# Shaping a minibinder for fly LAMTOR3

A methionine on an exposed strand marks this site on the Ragulator complex protein LAMTOR3 homolog of Drosophila melanogaster. An 88-residue minibinder pairs its third strand with that edge, flanked by two of its helices. All structures and binding effects described here are computed predictions, not measurements.

Target sequence: MSDDIKKYLDGLLQKVSGLYVIQITDRDGVPLLRVSQEKNVDFALMPSFIPTFTTACDQASKLGLGRNKTIISMYSNYQVVQMNKLPLILTFVGAENCNTGHILALEHQVDGYLEDIKQAVTEA

Starting binder: MAEKVKQLLEYDPNVRVLVVELNPKGEAKVSLTEDKEIDPKLLQNFLKPVRQSLKILKEYVKKEGGDPDEVQVTIVAVPDNEEKRLRN

This is the structural model for those sequences.
């Protein structure tokens, strides 16, 4: 089961130039699945960084722009795209020059597997 | 930054984004792609976690031997626009 999902996500890494990491966590930042092709992009995966996303997303939802789904953080040579897919958080890490729109499009290709993961987490 | 917004508009021409650029001192430049006024109190509440992200990055850079006073970050908040797509 998880090996099939991991192989699929590895394939997605190859489809988007400059994409380093795809990670799925619960809302507390506990890793459920991760694939990567760039070593040592660890700071985006620190537990304190995931809760910052949750808070930022919640506060952004109050600004009158509608419910916020995505936070994109750009610093140094990296961009981190995090999406609220309750009860899961979907995280992509890529190069600064990676096309953000291509990253956003990957969400739809992951959605089917997210439903399987959501049910496993919810029933446990 | 204009290039990243352009990429988002190519993906979804109706996207509305809030952009916060933080310099190393934590001073924020806030931009919005639509003509809307944001309540300053609510904006400040959003800036708290955004500034925390800068703090985390500065600590990381310092550990790596870099200069935390040169760290800057751009945060883009993207609302969920999919509700408008198939439901007319």
């Amino acid at each position: 089961m998880s090996d099939d999902i991991k192989k699929y996500l590895d394939g997605l890494l190859q489809k988007v130039s400059g994409l380093y990491v795809i990670q799925i966590t619960d809302r507390d930042g506990v890793p459920l699945l991760r694939v990567s092709q760039e070593k040592n992009v660890d700071f985006a995966l620190m537990p304190s960084f995931i809760p910052t996303f949750t808070t930022a997303c919640d506060q952004a939802s109050k600004l009158g722009l509608g419910r916020n789904k995505t936070i994109i953080s750009m610093y140094s040579n990296y961009q981190v795209v995090q999406m609220n897919k309750l009860p899961l958080i979907l995280t992509f890490v890529g190069a600064e020059n990676c096309n953000t729109g291509h990253i956003l499009a990957l969400e739809h290709q992951v959605d089917g597997y997210l439903e399987d993961i959501k049910q496993a987490v919810t029933e446990a | 930054m204009a290039e990243k917004v352009k990429q988002l508009l190519e993906y979804d021409p109706n996207v509305r984004v809030l952009v916060v650029e933080l310099n190393p001192k934590g001073e924020a430049k806030v931009s919005l792609t639509e003509d809307k006024e944001i309540d300053p109190k609510l904006l400040q509440n959003f800036l708290k976690p955004v500034r925390q992200s800068l703090k985390i990055l500065k600590e990381y850079v310092k550990k790596e031997g870099g200069d935390p006073d040169e760290v800057q970050v751009t945060i883009v908040a993207v609302p969920d626009n999919e509700e408008k797509r198939l439901r007319n």

Mutations always refer to the binder.

## The paired strands and their neighbours

What happens with K4->S/R16->M/V76->W? Binder K4 touches target M74 and hydrogen-bonds to E96, C98 and T100, while binder R16 and V76 bond to the backbone of target L65 and I72, respectively. The result is a predicted loss. Tryptophan reaches target M74, but the hydrogen bonds from positions 4 and 16 vanish; no single mutation can be blamed.

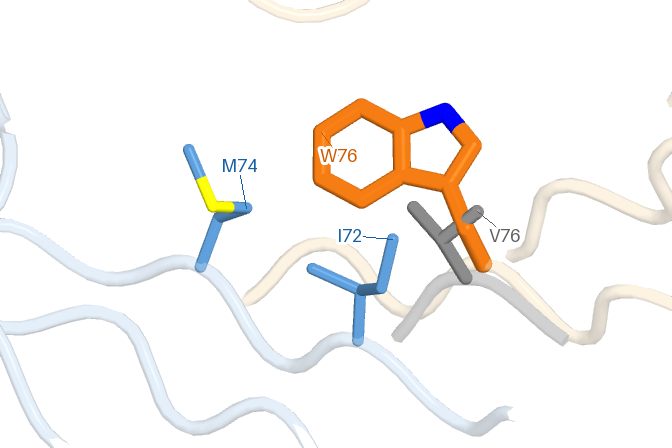
V76->W, old side chain gray and new orange, beside target I72 and M74 in blue. Only one of the repeated predictions is pictured each time, with dashes for its possible hydrogen bonds; a bond that most other predictions lack is treated as absent in the text.

How does Q52->K/I56->L/V76->I fare, where the original residues graze target T52, touch S48 and pair with I72, respectively? Predicted binding holds steady. The replacements keep the same partners, which may explain why.

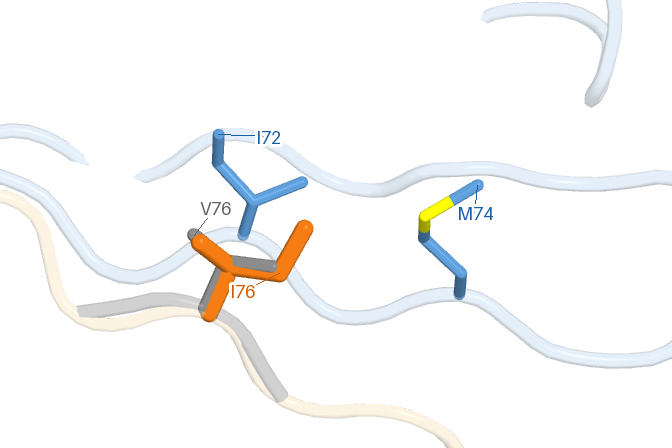
V76->I beside target I72 and M74.

What about L57->H, replacing a leucine against target F43 and Y75? The prediction hardly moves. Histidine trades target F43 for a hydrogen bond to Y78, perhaps an even exchange.

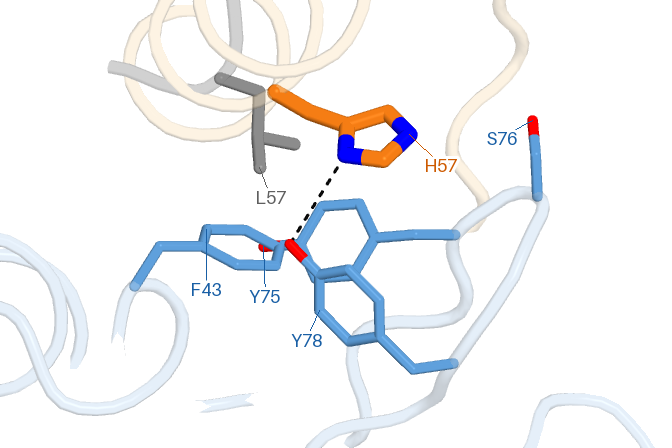
L57->H with target F43, Y75 and Y78.

## The target's helical surfaces

Binder S53 only skims target F49 and T52, so what does S53->F do? It brings a slight predicted gain and replaces the start as the best design so far. The ring rests against target F49, T52, F53 and I71, probably covering a largely nonpolar patch beyond serine's reach.

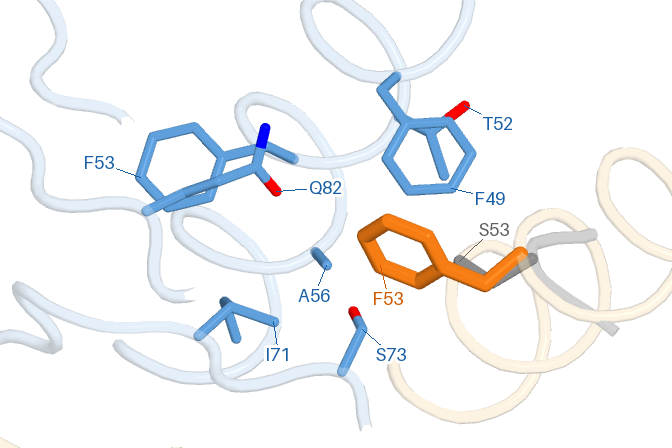
S53->F with target F49, T52, F53 and I71.

Does F46->Y matter, on a ring lying across target A56, Q59, A60 and L63? No real change is predicted. Tyrosine covers the same residues, suggesting that its hydroxyl adds little.

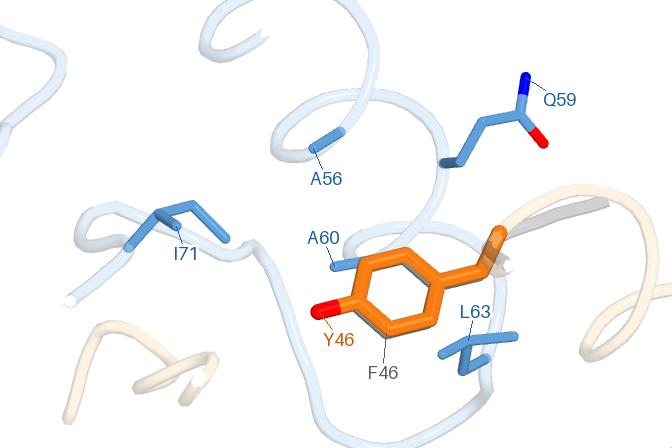
F46->Y with target A56, Q59, A60 and L63.

What follows from Y11->H/I75->Y/D80->W? Binder Y11 meets target G101, L104, A105 and H108; binder I75 touches target S73; binder D80 bonds to target R67's backbone and forms a salt bridge with K69. A large predicted loss follows. Tryptophan hydrogen-bonds to target T70, but the salt bridge and H108 bond disappear. The new tyrosine reaches target A56 and I71 while binder F53 loses much of its patch, so crowding may contribute.

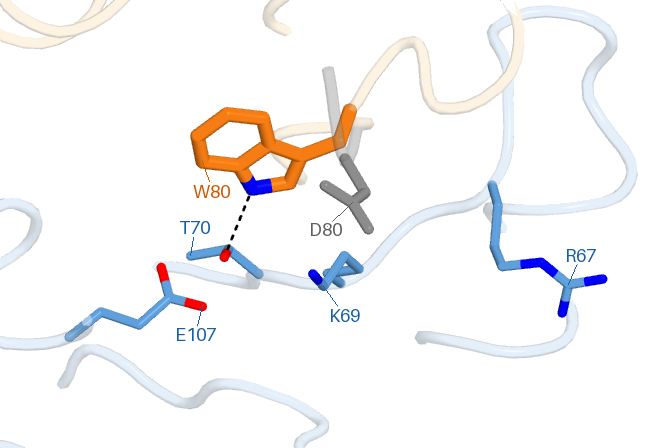
D80->W with target R67, K69 and T70.

And P49->A/Q72->E/V73->T, where proline touches target T55 and A56 and the other two brush M74 and Y75? This mutant is predicted to bind about as well. Alanine keeps proline's partners and threonine bonds to target M74's backbone, possibly offsetting contacts lost along binder helix 2.

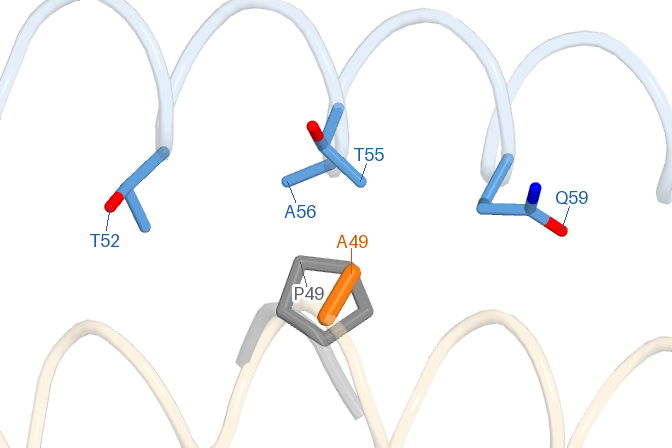
P49->A with target T55 and A56.

What does Y11->W do to a ring that covers target G101, L104 and A105 and hydrogen-bonds to H108? A slight gain is predicted, and the mutation is carried forward. Tryptophan keeps that patch without the hydrogen bond. A broad ring may suit the surface left open by glycine and alanine, though the contacts do not explain its edge.

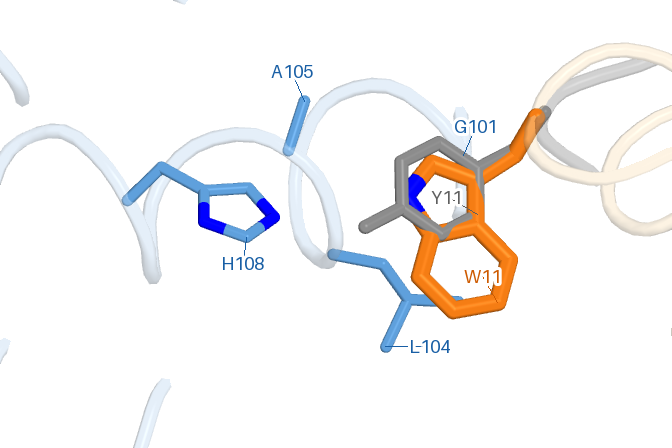
Y11->W with target G101, L104, A105 and H108.

## Around the methionine and the rim

How does K4->L fare, given lysine's contact with target M74 and bonds to E96, C98 and T100? Predicted binding is essentially unchanged. Leucine touches only target T100, so those hydrogen bonds appear replaceable.

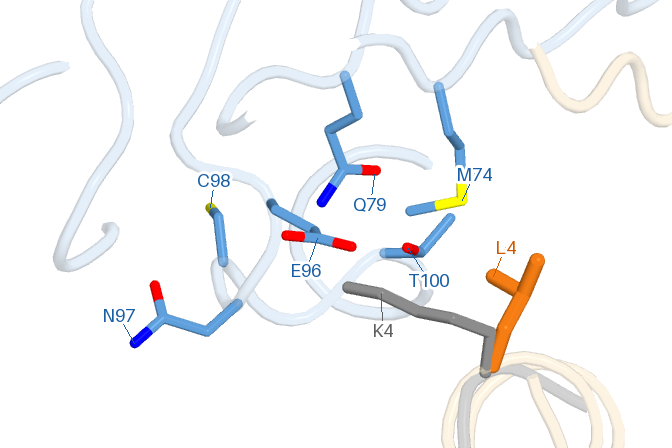
K4->L with target M74, E96, C98 and T100.

What of V76->I alone, opposite target I72? It is neutral in the prediction. Isoleucine adds contact with target M74 and keeps the backbone pairing, as expected for another branched residue suited to strands.

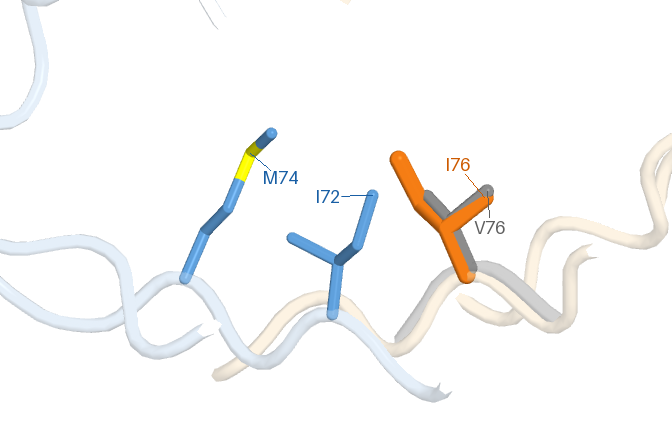
V76->I with target I72 and M74.

Does L42->Q register, at a leucine just within reach of target K62 and L63? Neither gain nor loss is predicted. Glutamine also stays at the fringe, where side-chain chemistry probably matters little.

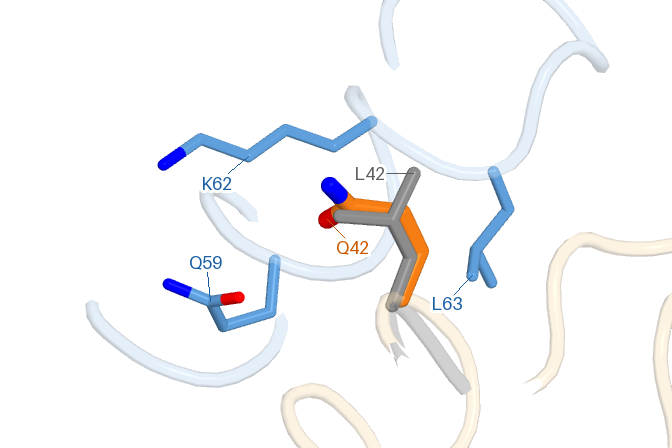
L42->Q with target Q59, K62 and L63.

## The flanks of the strand pair

What comes of W11->F/F46->I/E83->D? Binder W11 covers target G101, L104 and A105; binder F46 spans target A56, Q59, A60 and L63; binder E83 grazes target R67. The mutant shows a predicted loss. Phenylalanine meets only target G101 and H102, isoleucine only Q59 and A60, and aspartate remains peripheral. Reduced coverage of either helix could be responsible.

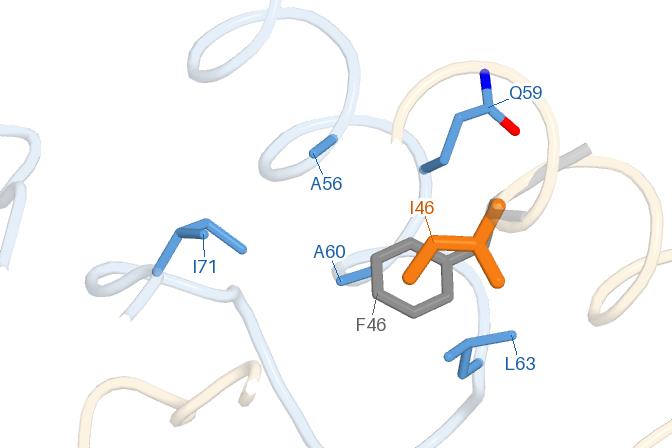
F46->I with target A56, Q59, A60 and L63.

How about Q7->H/W11->Y/V78->H? Glutamine meets target N99 and T100, tryptophan covers the patch around L104, and valine lies against T70 while bonding through its backbone. Together the mutations give a predicted loss. Both histidines keep the old partners, but tyrosine misses target A105 and binder K4 rearranges. Histidine may suit the strand less than valine, though nothing isolates that effect.

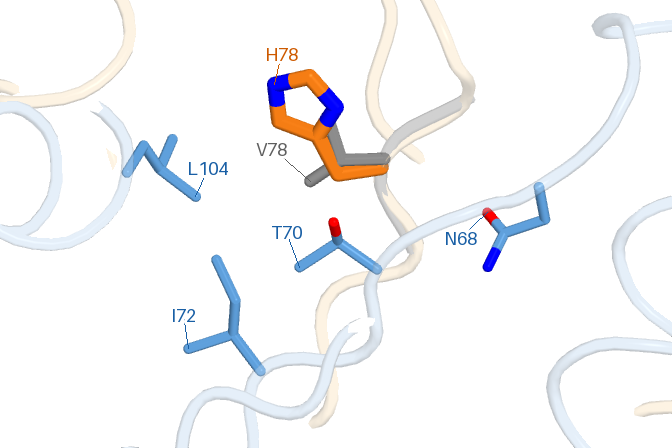
V78->H with target N68, T70 and I72.

What does K4->Q do at the lysine linking target M74, E96, C98 and T100? Here the prediction is a loss. Glutamine retains only target M74 and E96. Since leucine is tolerated without any hydrogen bonds, a likelier cause is the lost contact with target T100, which both lysine and leucine reach.

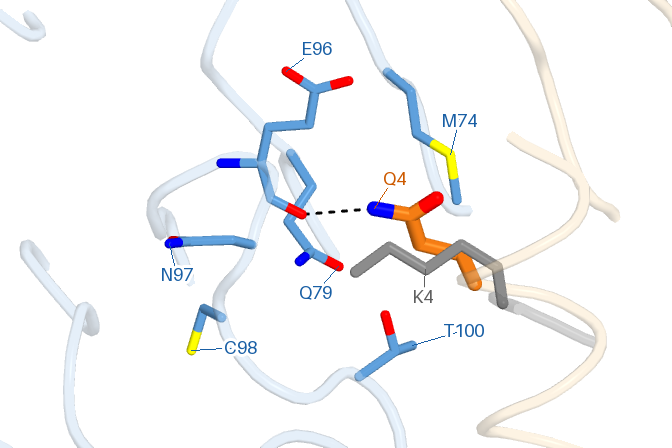
K4->Q with target M74, E96, C98 and T100.

What happens under L8->I/L57->H/V76->I? Binder L8 now only brushes target I72, T100 and L104; binder L57 touches target F43, F49 and Y75; binder V76 pairs with target I72. The combination yields a predicted gain and becomes the best design so far. Binder I8 settles against target T100 and L104, histidine keeps target Y75, and the strand pairing persists. Closer packing at position 8 is a plausible reason, since the other mutations are individually neutral in earlier designs, but all three may cooperate.

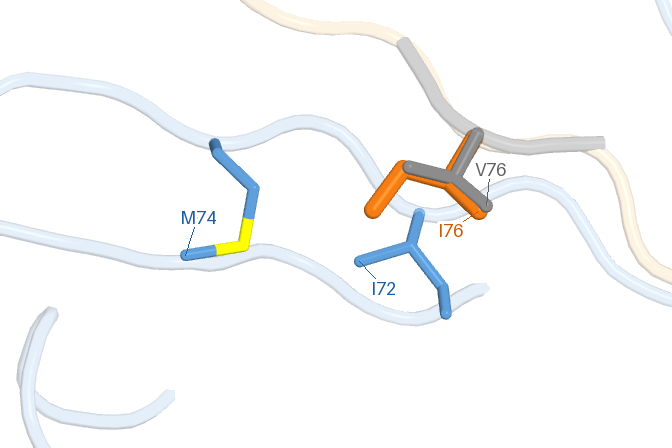
V76->I next to target I72 and M74.

## The aromatic contacts and the strand edge

What is the effect of F53->Q on the contact with target F49, T52, F53 and I71? Predicted binding stays level. Glutamine still reaches target F49 and T52 and hydrogen-bonds to Y75, suggesting that reach matters more than aromaticity.

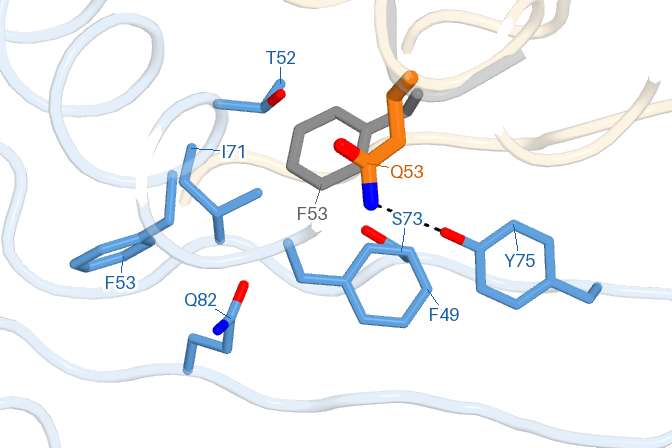
F53->Q with target F49, T52 and Y75.

And W11->Y by itself, over target G101, L104 and A105? No appreciable difference is predicted, so tryptophan stays. Tyrosine keeps the patch and hydrogen-bonds to target L104, E107 and H108. Tryptophan's earlier small advantage apparently depends on the surrounding design.

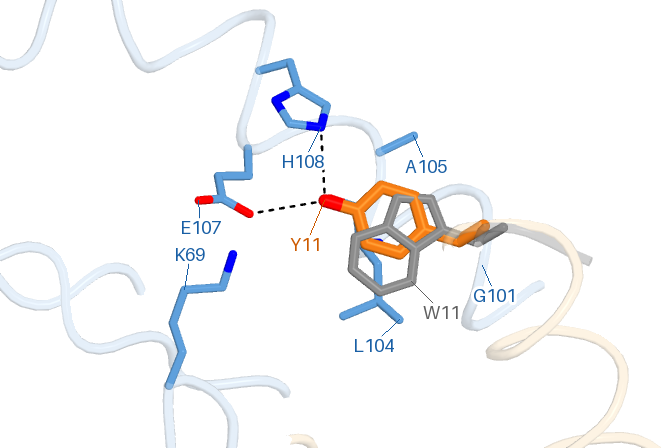
W11->Y with target L104, A105, E107 and H108.

What does T74->P do, where threonine touches target M74 and pairs with its backbone? The predicted loss is large. Those contacts survive, but binder V78 loses its backbone bond to target K69. Proline has a constrained backbone and no amide hydrogen, so it probably distorts the strand.

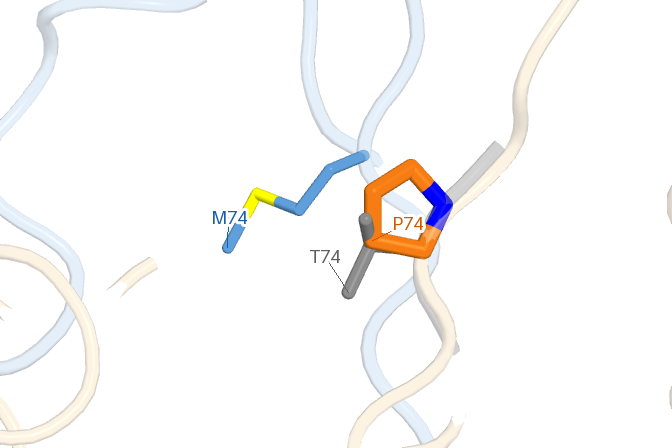
T74->P beside target M74.

## What this target wants

The best design overall carries L8->I/Y11->W/S53->F/L57->H/V76->I, with a large predicted gain over the start and a confidently modelled interface.

Final binder: MAEKVKQILEWDPNVRVLVVELNPKGEAKVSLTEDKEIDPKLLQNFLKPVRQFLKIHKEYVKKEGGDPDEVQVTIIAVPDNEEKRLRN

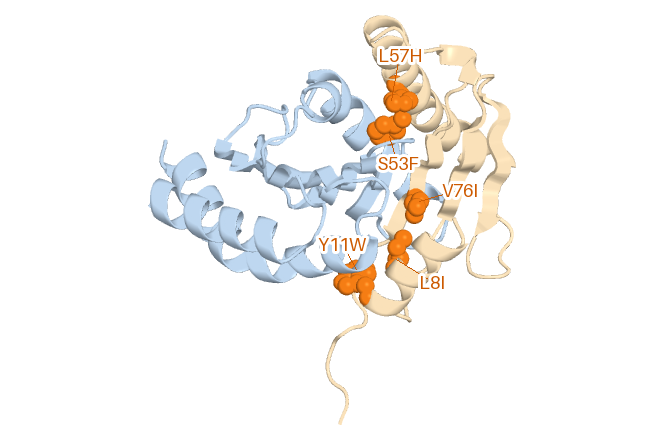
The final complex, target pale blue and binder pale orange, with side chains that differ from the start as orange spheres.

The predictions favor a regular binder strand from position 74 onward, paired with the target's K69 to M74 edge. Threonine, valine and isoleucine suit it, and binder D80 complements the positive charge of target K69.

On binder helix 1, they favor tryptophan or tyrosine at 11 and a residue at 4 that reaches target T100, such as lysine or leucine. Isoleucine at 8 is favored in combination with binder H57 and I76. On helix 2, they favor an aromatic ring at 46 and a side chain at 53 long enough to meet target F49 and T52. Binder positions 42, 49, 52 and 56 tolerate the substitutions tried.

The predictions argue most directly against proline at binder position 74 and glutamine at 4. Smaller side chains at 11 and 46, and bulky rings at 75, 76, 78 or 80, also deserve caution, although their predicted losses come only from combined mutations.